The target is a colicin E3/pyocin S6 family cytotoxin from Enterobacterales, possibly a single domain of it.

Target sequence: MAPRGKPPLPAFPDAKTAKKRTPVKGGGTLRSRWKDSKGRIFEWDSQHGTVEMYDRSGRNHLGEFDPVSGVQTKPADPTRRVEK

Starting antibody Fv, with heavy (H:) and light (L:) chains each numbered sequentially: VH: EVQLQQSGGELAKPGASVKMSCKSSGYVSEKTYIHWAKQAAGAGLEWIGYINLYNGFTAYNAAFKGKATLAADKSSSTAYMAAAALTSEDSAVYYCARDEDLKMDYWGQGTTLTVSS VL: DVLMTQAPLTLPVSLGDQASISCRSSQALTDDDGESVLEWYLQKPGQSPALLIYKASNRYSGVPDRFSGSGSGTDFTLKISRVEAEDLGVYYCFQDFSVPGTFGGGTKLEIK

A model of the two together, with the target as the first chain:
């Protein structure tokens, strides 16, 4: 379940809810999304309880992070991208 | 007005490491980033990376991964750039620039690094 | 990486001339709000770079109105309506819409 606190991502306190773009695997719904003040894109990974971070363009994955601690849990993956 | 004060020039031998600093005046928020850029003599600007002063998040130009390491000390509002395994190709002026509102509107005076041949 | 190509590399002018500098990006710099994520910087001789234009067309505070930026997508232009001596130096376009951030190769504005 995507975080709903204020701020929703305590480690990234300037991140705010953004328009969803990315379908979940299997379809039916869209992933929860946030954007920070630099335009970085965060998407919810319900399987791990983490956020996937992308640059403002959505073309470059920057890693997977714990939304509370900010600890990076997976490295950047150059094959991953999302719609801005 | 924000001011960025960079550390003094460095003279280094090949194979050594250096660490330079960039101290920002003004309030540091979660939106405060320091960019670093390299300018070799007679050359243009080359982006190295940025660091968020608040939480330490970094992004790098792949050309500088393994060469440059960025760090931040939030309590002193200071960003650092370390460069390792120096060669004469690392001789350049290194700039820091503050970005808080999606533009690099404040720049440091530059730190000159000279690596002896 | 987004390649930023500037033209001309050197632009000789007389004081009072109009000057025009081009920057082309290898990928579109348009964000989801339709804004062009493109900046222009001037580095005067012996000085650090200074911001002139952000979001392709917005003049930074204190920048004279003889400077104007235009363009969108992949094609951008900086114009100086009447060049003054204080405008001489090297002009750079810059994007950090896509990581890594990238500068253009620079355009040196100099006196004929």
């Amino acid at each position: 379940m995507a975080p709903r606190g204020k701020p929703p991502l305590p480690a990234f306190p300037d991140a705010k809810t953004a328009k969803k773009r990315t379908p979940v695997k299997g379809g039916g719904t869209l992933r929860s999304r946030w954007k920070d003040s630099k335009g970085r894109i965060f998407e919810w990974d319900s399987q791990h309880g983490t956020v996937e971070m992308y640059d403002r363009s959505g073309r470059n994955h920057l890693g997977e992070f714990d939304p509370v601690s900010g600890v990076q849990t997976k490295p950047a993956d150059p094959t991953r991208r999302v719609e801005k | 007005e924000v001011q960025l004060q960079q550390s003094g020039g460095e003279l280094a031998k090949p194979g050594a490491s250096v660490k330079m600093s960039c101290k920002s005046s003004g309030y540091v928020s979660e939106k405060t980033y320091i960019h670093w850029a390299k300018q070799a003599a007679g050359a243009g600007l080359e982006w190295i990376g940025y660091i968020n002063l608040y939480n330490g998040f970094t992004a790098y130009n792949a050309a500088f991964k393994g060469k440059a390491t960025l760090a931040a000390d939030k309590s002193s509002s200071t960003a650092y750039m370390a460069a390792a395994a120096l060669t004469s190709e690392d001789s350049a002026v290194y700039y820091c620039a503050r970005d808080e509102d999606l533009k690099m509107d404040y720049w440091g005076q530059g730190t000159t690094l000279t690596v002896s041949s | 990486d987004v390649l930023m190509t500037q033209a001309p590399l050197t632009l000789p002018v007389s004081l009072g001339d109009q000057a025009s500098i081009s920057c082309r990006s290898s990928q579109a710099l348009t964000d989801d709000d339709g804004e062009s994520v493109l900046e222009w910087y001037l580095q005067k001789p012996g000085q650090s770079p200074a911001l002139l234009i952000y979001k392709a067309s917005n003049r930074y505070s204190g920048v004279p109105d003889r400077f104007s930026g235009s363009g969108s997508g992949t094609d951008f232009t900086l114009k100086i309506s009447r060049v003054e001596a204080e405008d001489l130096g090297v002009y750079y376009c810059f994007q950090d819409f896509s990581v890594p951030g990238t500068f253009g190769g620079g355009t040196k504005l100099e006196i004929k």

All structures and binding effects described here are computed predictions, not measurements.

## Mutant 1: H:102 and L:96

Changing H:Leu102 to Pro and L:Asp96 to Asn brings a large predicted loss against the starting design, our first reference. Both original residues, in the CDR3 loops, meet target Lys38 (unprefixed residues are the target's): the leucine packs against it and the aspartate forms a salt bridge. The mutant has no reliable pose. Removing the charge could be responsible, as could proline's constraint on the backbone.

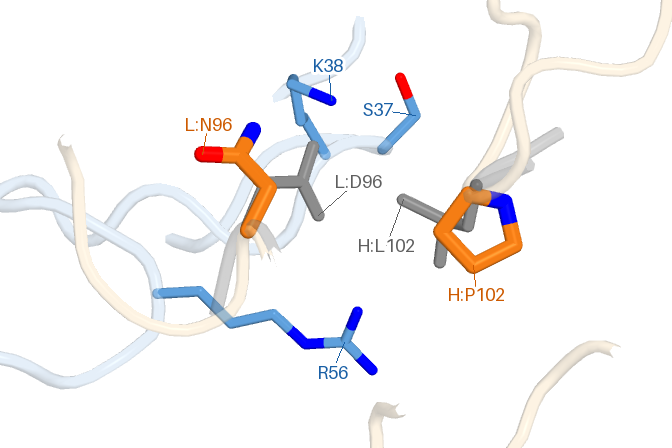
H:Leu102 to Pro and L:Asp96 to Asn near Lys38, overlaid on the reference pose, with old side chains gray, new ones orange and target residues blue. These views use one predicted model apiece and draw its polar contacts as dashes; the description keeps to bonds found in a majority of the models.

## Mutant 2: L:32 and L:96

With L:Asp32 to Ser and L:Asp96 to Trp, predicted affinity is much lower. In the reference, L:Asp32 in CDR-L1 pairs with Lys35 and rests against Lys84. The model cannot place the mutant confidently, plausibly because both Lys35 and Lys38 lose an acidic partner.

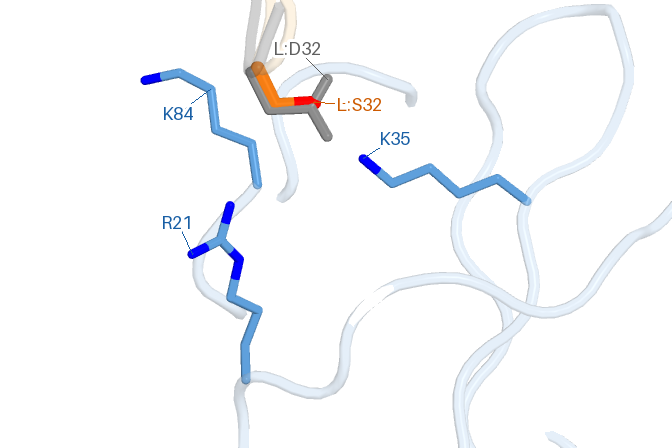
L:Asp32 to Ser near Lys35 and Lys84, overlaid on the reference pose.

## Mutant 3: H:30 and H:33

H:Glu30 to Pro and H:Tyr33 to Phe, both in CDR-H1, come out ahead in the prediction. Proline keeps the packing on Pro13 and Asp14 while removing a negative charge near that aspartate. Phenylalanine gives up the hydrogen bond to Arg40 but lies against both Lys38 and Arg40, whose long side chains can suit an aromatic ring. Either change may help, and both carry forward in the new reference.

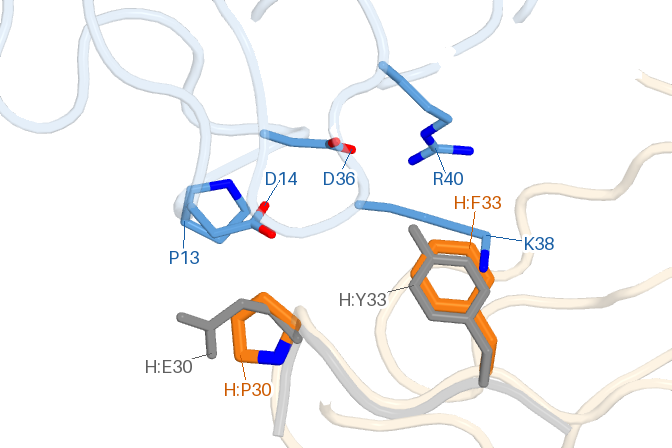
H:Glu30 to Pro and H:Tyr33 to Phe with Pro13, Asp14, Lys38 and Arg40.

## Mutant 4: H:57 and L:98

The pairing of H:Phe57 to Asp with L:Ser98 to Tyr is predicted to impair binding severely. H:Phe57 in CDR-H2 normally covers Met53, Leu62 and Phe65, a hydrophobic patch on the target's strands, while L:Ser98 in CDR-L3 hydrogen-bonds to Asn60. No dependable pose emerges. A charge would suit that patch poorly, though the bulky tyrosine may also interfere.

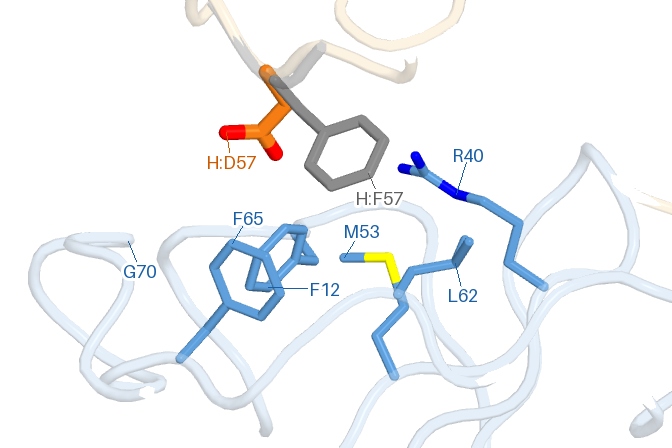
H:Phe57 to Asp near Met53, Leu62 and Phe65, overlaid on the reference pose.

## Mutant 5: H:33 and H:102

After H:Phe33 to Tyr and H:Leu102 to Ala, the design is far less likely to bind, by the model. Tyrosine recovers the hydrogen bond to Arg40 and keeps its packing. Alanine leaves Lys38 and only grazes Ser37 and Arg56, while H:Lys31 gains contact with Asp14. The lost leucine packing is one possible cause, but this pair cannot separate the changes.

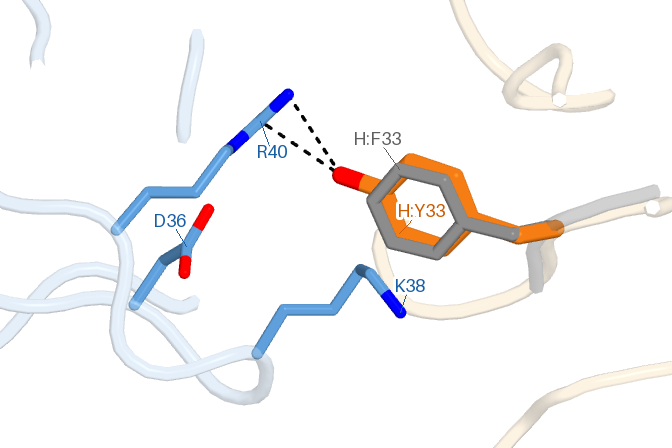
H:Phe33 to Tyr beside Lys38 and Arg40.

## Mutant 6: L:31 and L:97

L:Asp31 to Gly together with L:Phe97 to Leu falls far behind in the prediction. Both original residues engage Arg56, the aspartate through a salt bridge and the phenylalanine through packing; L:Phe97 also meets Ser57, backbone to backbone. The mutant's placement is uncertain, perhaps because Arg56 loses a countercharge and an aromatic neighbor together.

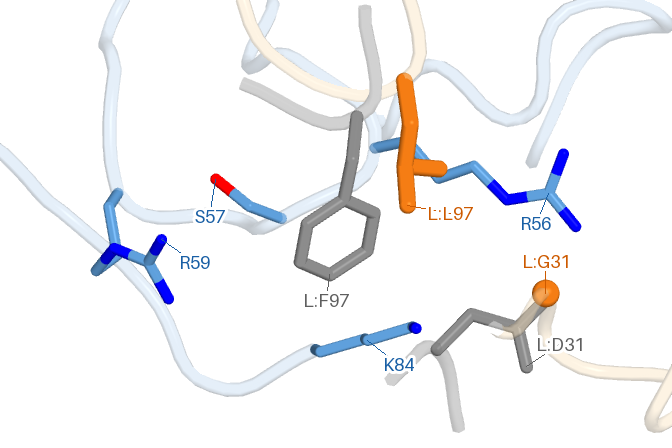
L:Asp31 to Gly and L:Phe97 to Leu near Arg56 and Ser57.

## Mutant 7: L:30, L:96 and L:99

Combining L:Thr30 to Asp, L:Asp96 to Glu and L:Val99 to Leu yields a predicted gain. Where threonine scarcely reached Lys84, L:Asp30 hydrogen-bonds to it through its backbone. Glutamate preserves the Lys38 salt bridge. Leucine keeps valine's backbone hydrogen bonds to Asp55 and Asn60 and its packing on Asp55 and Leu62. Elsewhere, H:Asn55 loses a hydrogen bond to the Ala11 backbone. Added acidity near a lysine or a fuller fit may explain the gain, and all three changes enter the reference.

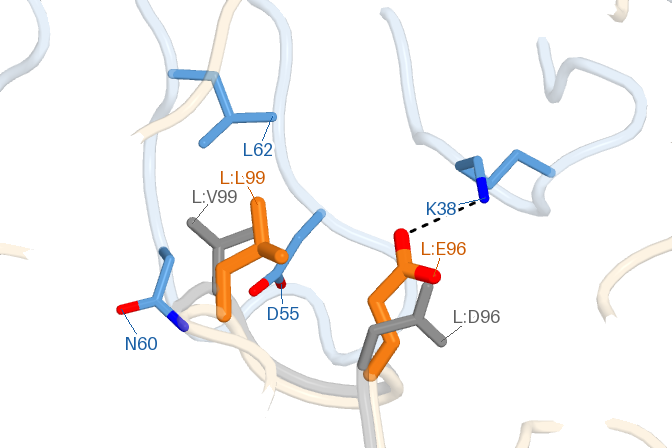
L:Asp96 to Glu and L:Val99 to Leu with Lys38, Asp55, Asn60 and Leu62.

## Mutant 8: H:50, L:31 and L:32

H:Tyr50 to Gly, L:Asp31 to Leu and L:Asp32 to Thr produce a steep predicted loss. They remove a CDR-H2 ring that packs on Lys38, along with the acids that pair with Arg56 and Lys35. The model finds no convincing pose, and any of these removals could contribute.

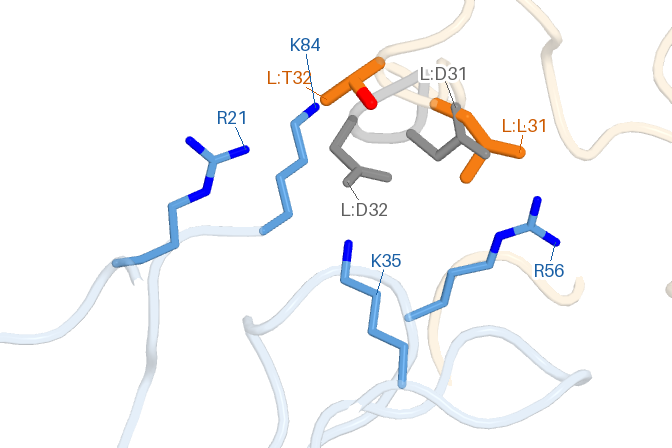
L:Asp31 to Leu and L:Asp32 to Thr near Lys35 and Arg56, overlaid on the reference pose.

## Mutant 9: H:57, L:96 and L:99

Predicted affinity is far lower with H:Phe57 to Leu, L:Glu96 to Pro and L:Leu99 to Trp. Proline cannot supply the Lys38 salt bridge, and the other changes reshape the side chains that cover Leu62. With no trustworthy pose, we cannot tell whether lost charge or poor fit matters more.

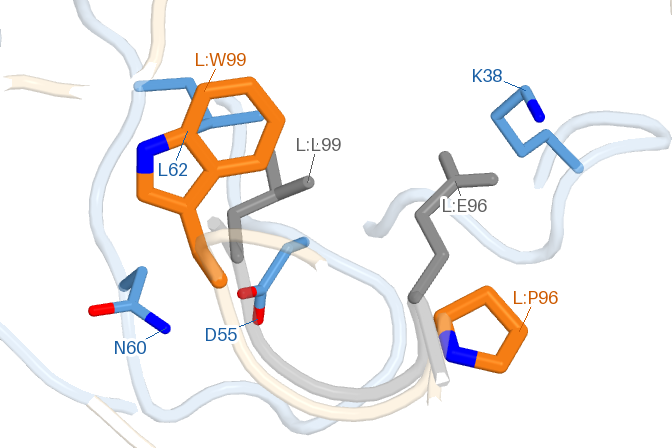
L:Glu96 to Pro and L:Leu99 to Trp near Lys38 and Leu62, overlaid on the reference pose.

## Mutant 10: H:33 and L:37

H:Phe33 to Tyr, now with L:Val37 to Phe, is predicted to impair binding greatly. Tyrosine trades packing on Arg40 for a hydrogen bond, and L:Phe37 in CDR-L1 packs on Arg56 as valine did. H:Phe57 even gains contact with Arg40, and L:Asp32 a salt bridge with Arg21, so the contacts do not explain the loss. Both returns to tyrosine fare badly, which hints that phenylalanine suits H:33 better.

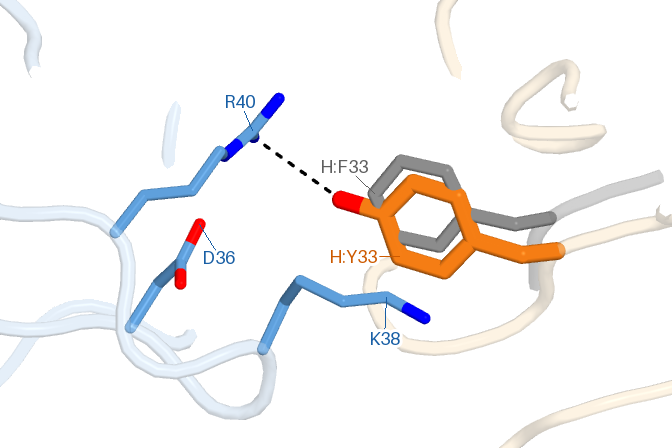
H:Phe33 to Tyr with Asp36, Lys38 and Arg40.

## Mutant 11: H:52 and H:102

H:Asn52 to Asp with H:Leu102 to Ala is predicted to improve binding. The CDR-H2 asparagine had no stable target contact, whereas aspartate forms a salt bridge with Arg40. Alanine only brushes Ser37, Lys38 and Arg56, and H:Lys31 again reaches Asp14. The new charge pair is a plausible source of the gain, though it is not tested alone. Alanine is evidently acceptable here, which shifts suspicion in mutant 5 toward the tyrosine. This becomes the reference.

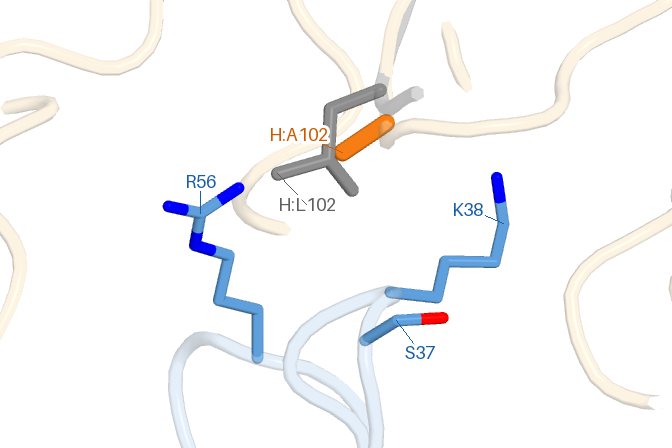
H:Leu102 to Ala near Ser37, Lys38 and Arg56.

## Mutant 12: H:30 and H:55

With H:Pro30 to Leu and H:Asn55 to Trp, the design comes out behind in the prediction. Tryptophan turns a marginal CDR-H2 contact into packing on Ala11, Ser69 and Gly70, plus a hydrogen bond to the Ala11 backbone. However, leucine keeps Pro13 without Asp14, and H:Tyr54 lets go of Pro13. The weaker hold on this loop may outweigh the added contacts.

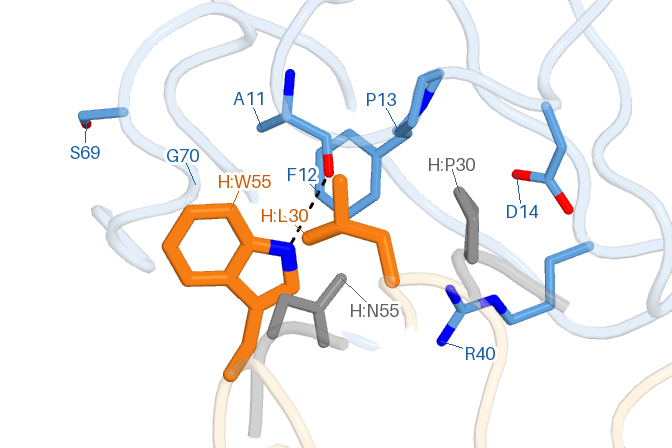
H:Pro30 to Leu and H:Asn55 to Trp with Ala11, Pro13, Asp14, Ser69 and Gly70.

## Mutant 13: H:50 and L:99

H:Tyr50 to Phe and L:Leu99 to Phe leave the design much less likely to bind, by the model. L:Phe99 keeps leucine's contacts and adds packing on Asn60, but H:Phe50 leaves Lys38 and barely meets Arg40. The L:Glu96 salt bridge disappears, as does H:Phe57's contact with Leu62. These losses seem to outweigh new Lys38 contacts from H:Lys31 and H:Asp99.

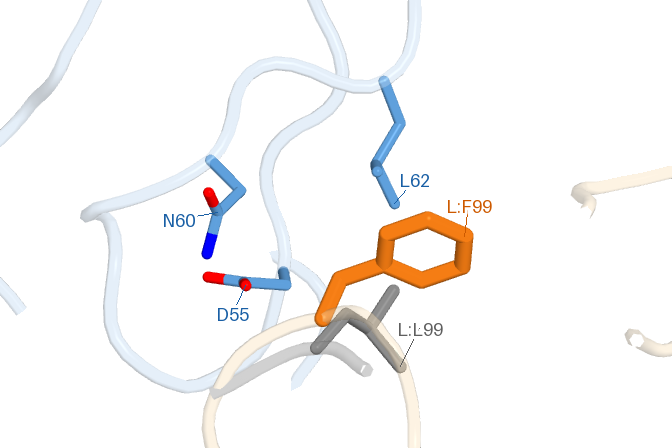
L:Leu99 to Phe beside Asp55, Asn60 and Leu62.

## Mutant 14: L:30 and L:96

A large predicted loss follows L:Asp30 to Glu and L:Glu96 to Leu. L:Glu30 retains the backbone hydrogen bond to Lys84, but L:Leu96 makes no lasting target contact. Lys38 loses that salt bridge and its packing with H:Tyr50, picking up other heavy-chain contacts instead. The missing acid is the likelier cause, consistent with every mutant that neutralizes L:96.

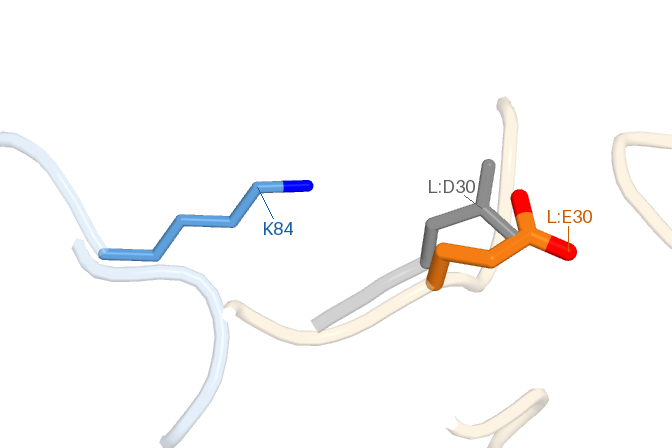
L:Asp30 to Glu beside Lys84.

## Mutant 15: H:33, H:54 and L:32

H:Phe33 to Gln, H:Tyr54 to His and L:Asp32 to Met come out far behind in the prediction. Glutamine keeps Lys38 but loses Arg40, and histidine no longer holds Pro13. Methionine touches Lys35 and Lys84 but cannot form a salt bridge. Lys38 also parts from H:Tyr50 and L:Glu96, suggesting a disturbance beyond the changed sites.

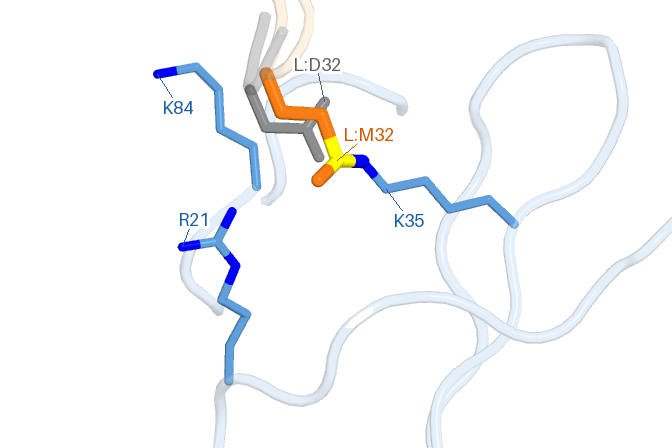
L:Asp32 to Met near Arg21, Lys35 and Lys84.

## What this target wants

Mutant 11 is the best design overall, with a confidently modelled interface and much higher predicted affinity than the start. It carries H:Pro30, H:Phe33, H:Asp52, H:Ala102, L:Asp30, L:Glu96 and L:Leu99.

Final sequence: VH: EVQLQQSGGELAKPGASVKMSCKSSGYVSPKTFIHWAKQAAGAGLEWIGYIDLYNGFTAYNAAFKGKATLAADKSSSTAYMAAAALTSEDSAVYYCARDEDAKMDYWGQGTTLTVSS VL: DVLMTQAPLTLPVSLGDQASISCRSSQALDDDDGESVLEWYLQKPGQSPALLIYKASNRYSGVPDRFSGSGSGTDFTLKISRVEAEDLGVYYCFQEFSLPGTFGGGTKLEIK

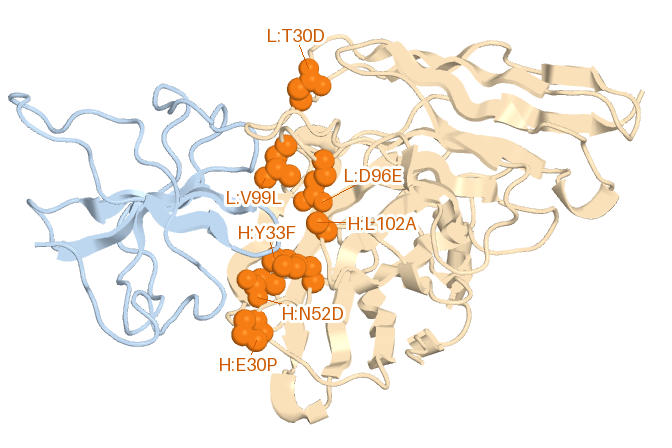
The whole final complex, with the target pale blue, the binder pale orange and side chains that differ from the start as orange spheres.

The predictions favor acids facing the target's basic residues. The most consistent case is Asp or Glu at L:96, which joins H:Asp99 in pairing with Lys38. Likewise, H:Asp52 meets Arg40, L:Asp31 meets Arg56 and L:Asp32 meets Lys35.

Around these charges, the favored designs place aromatic rings: H:Phe33 on Lys38 and Arg40, H:Tyr50 on Lys38, L:Phe97 on Arg56, and H:Phe57 on the hydrophobic patch of Met53, Leu62 and Phe65. H:Pro30 and H:Tyr54 hold the Pro13 loop. A medium aliphatic side chain suits L:99, whose backbone bonds to Asp55 and Asn60, while H:102 can be small.

Because every mutant combines changes, these preferences remain inferences. The predictions argue against neutralizing the salt-bridging acids, putting polar groups at H:33 or H:57, and introducing aromatics at L:37, L:98 or L:99. They also discourage adding new contacts at the expense of the arrangement around Lys38 or Pro13.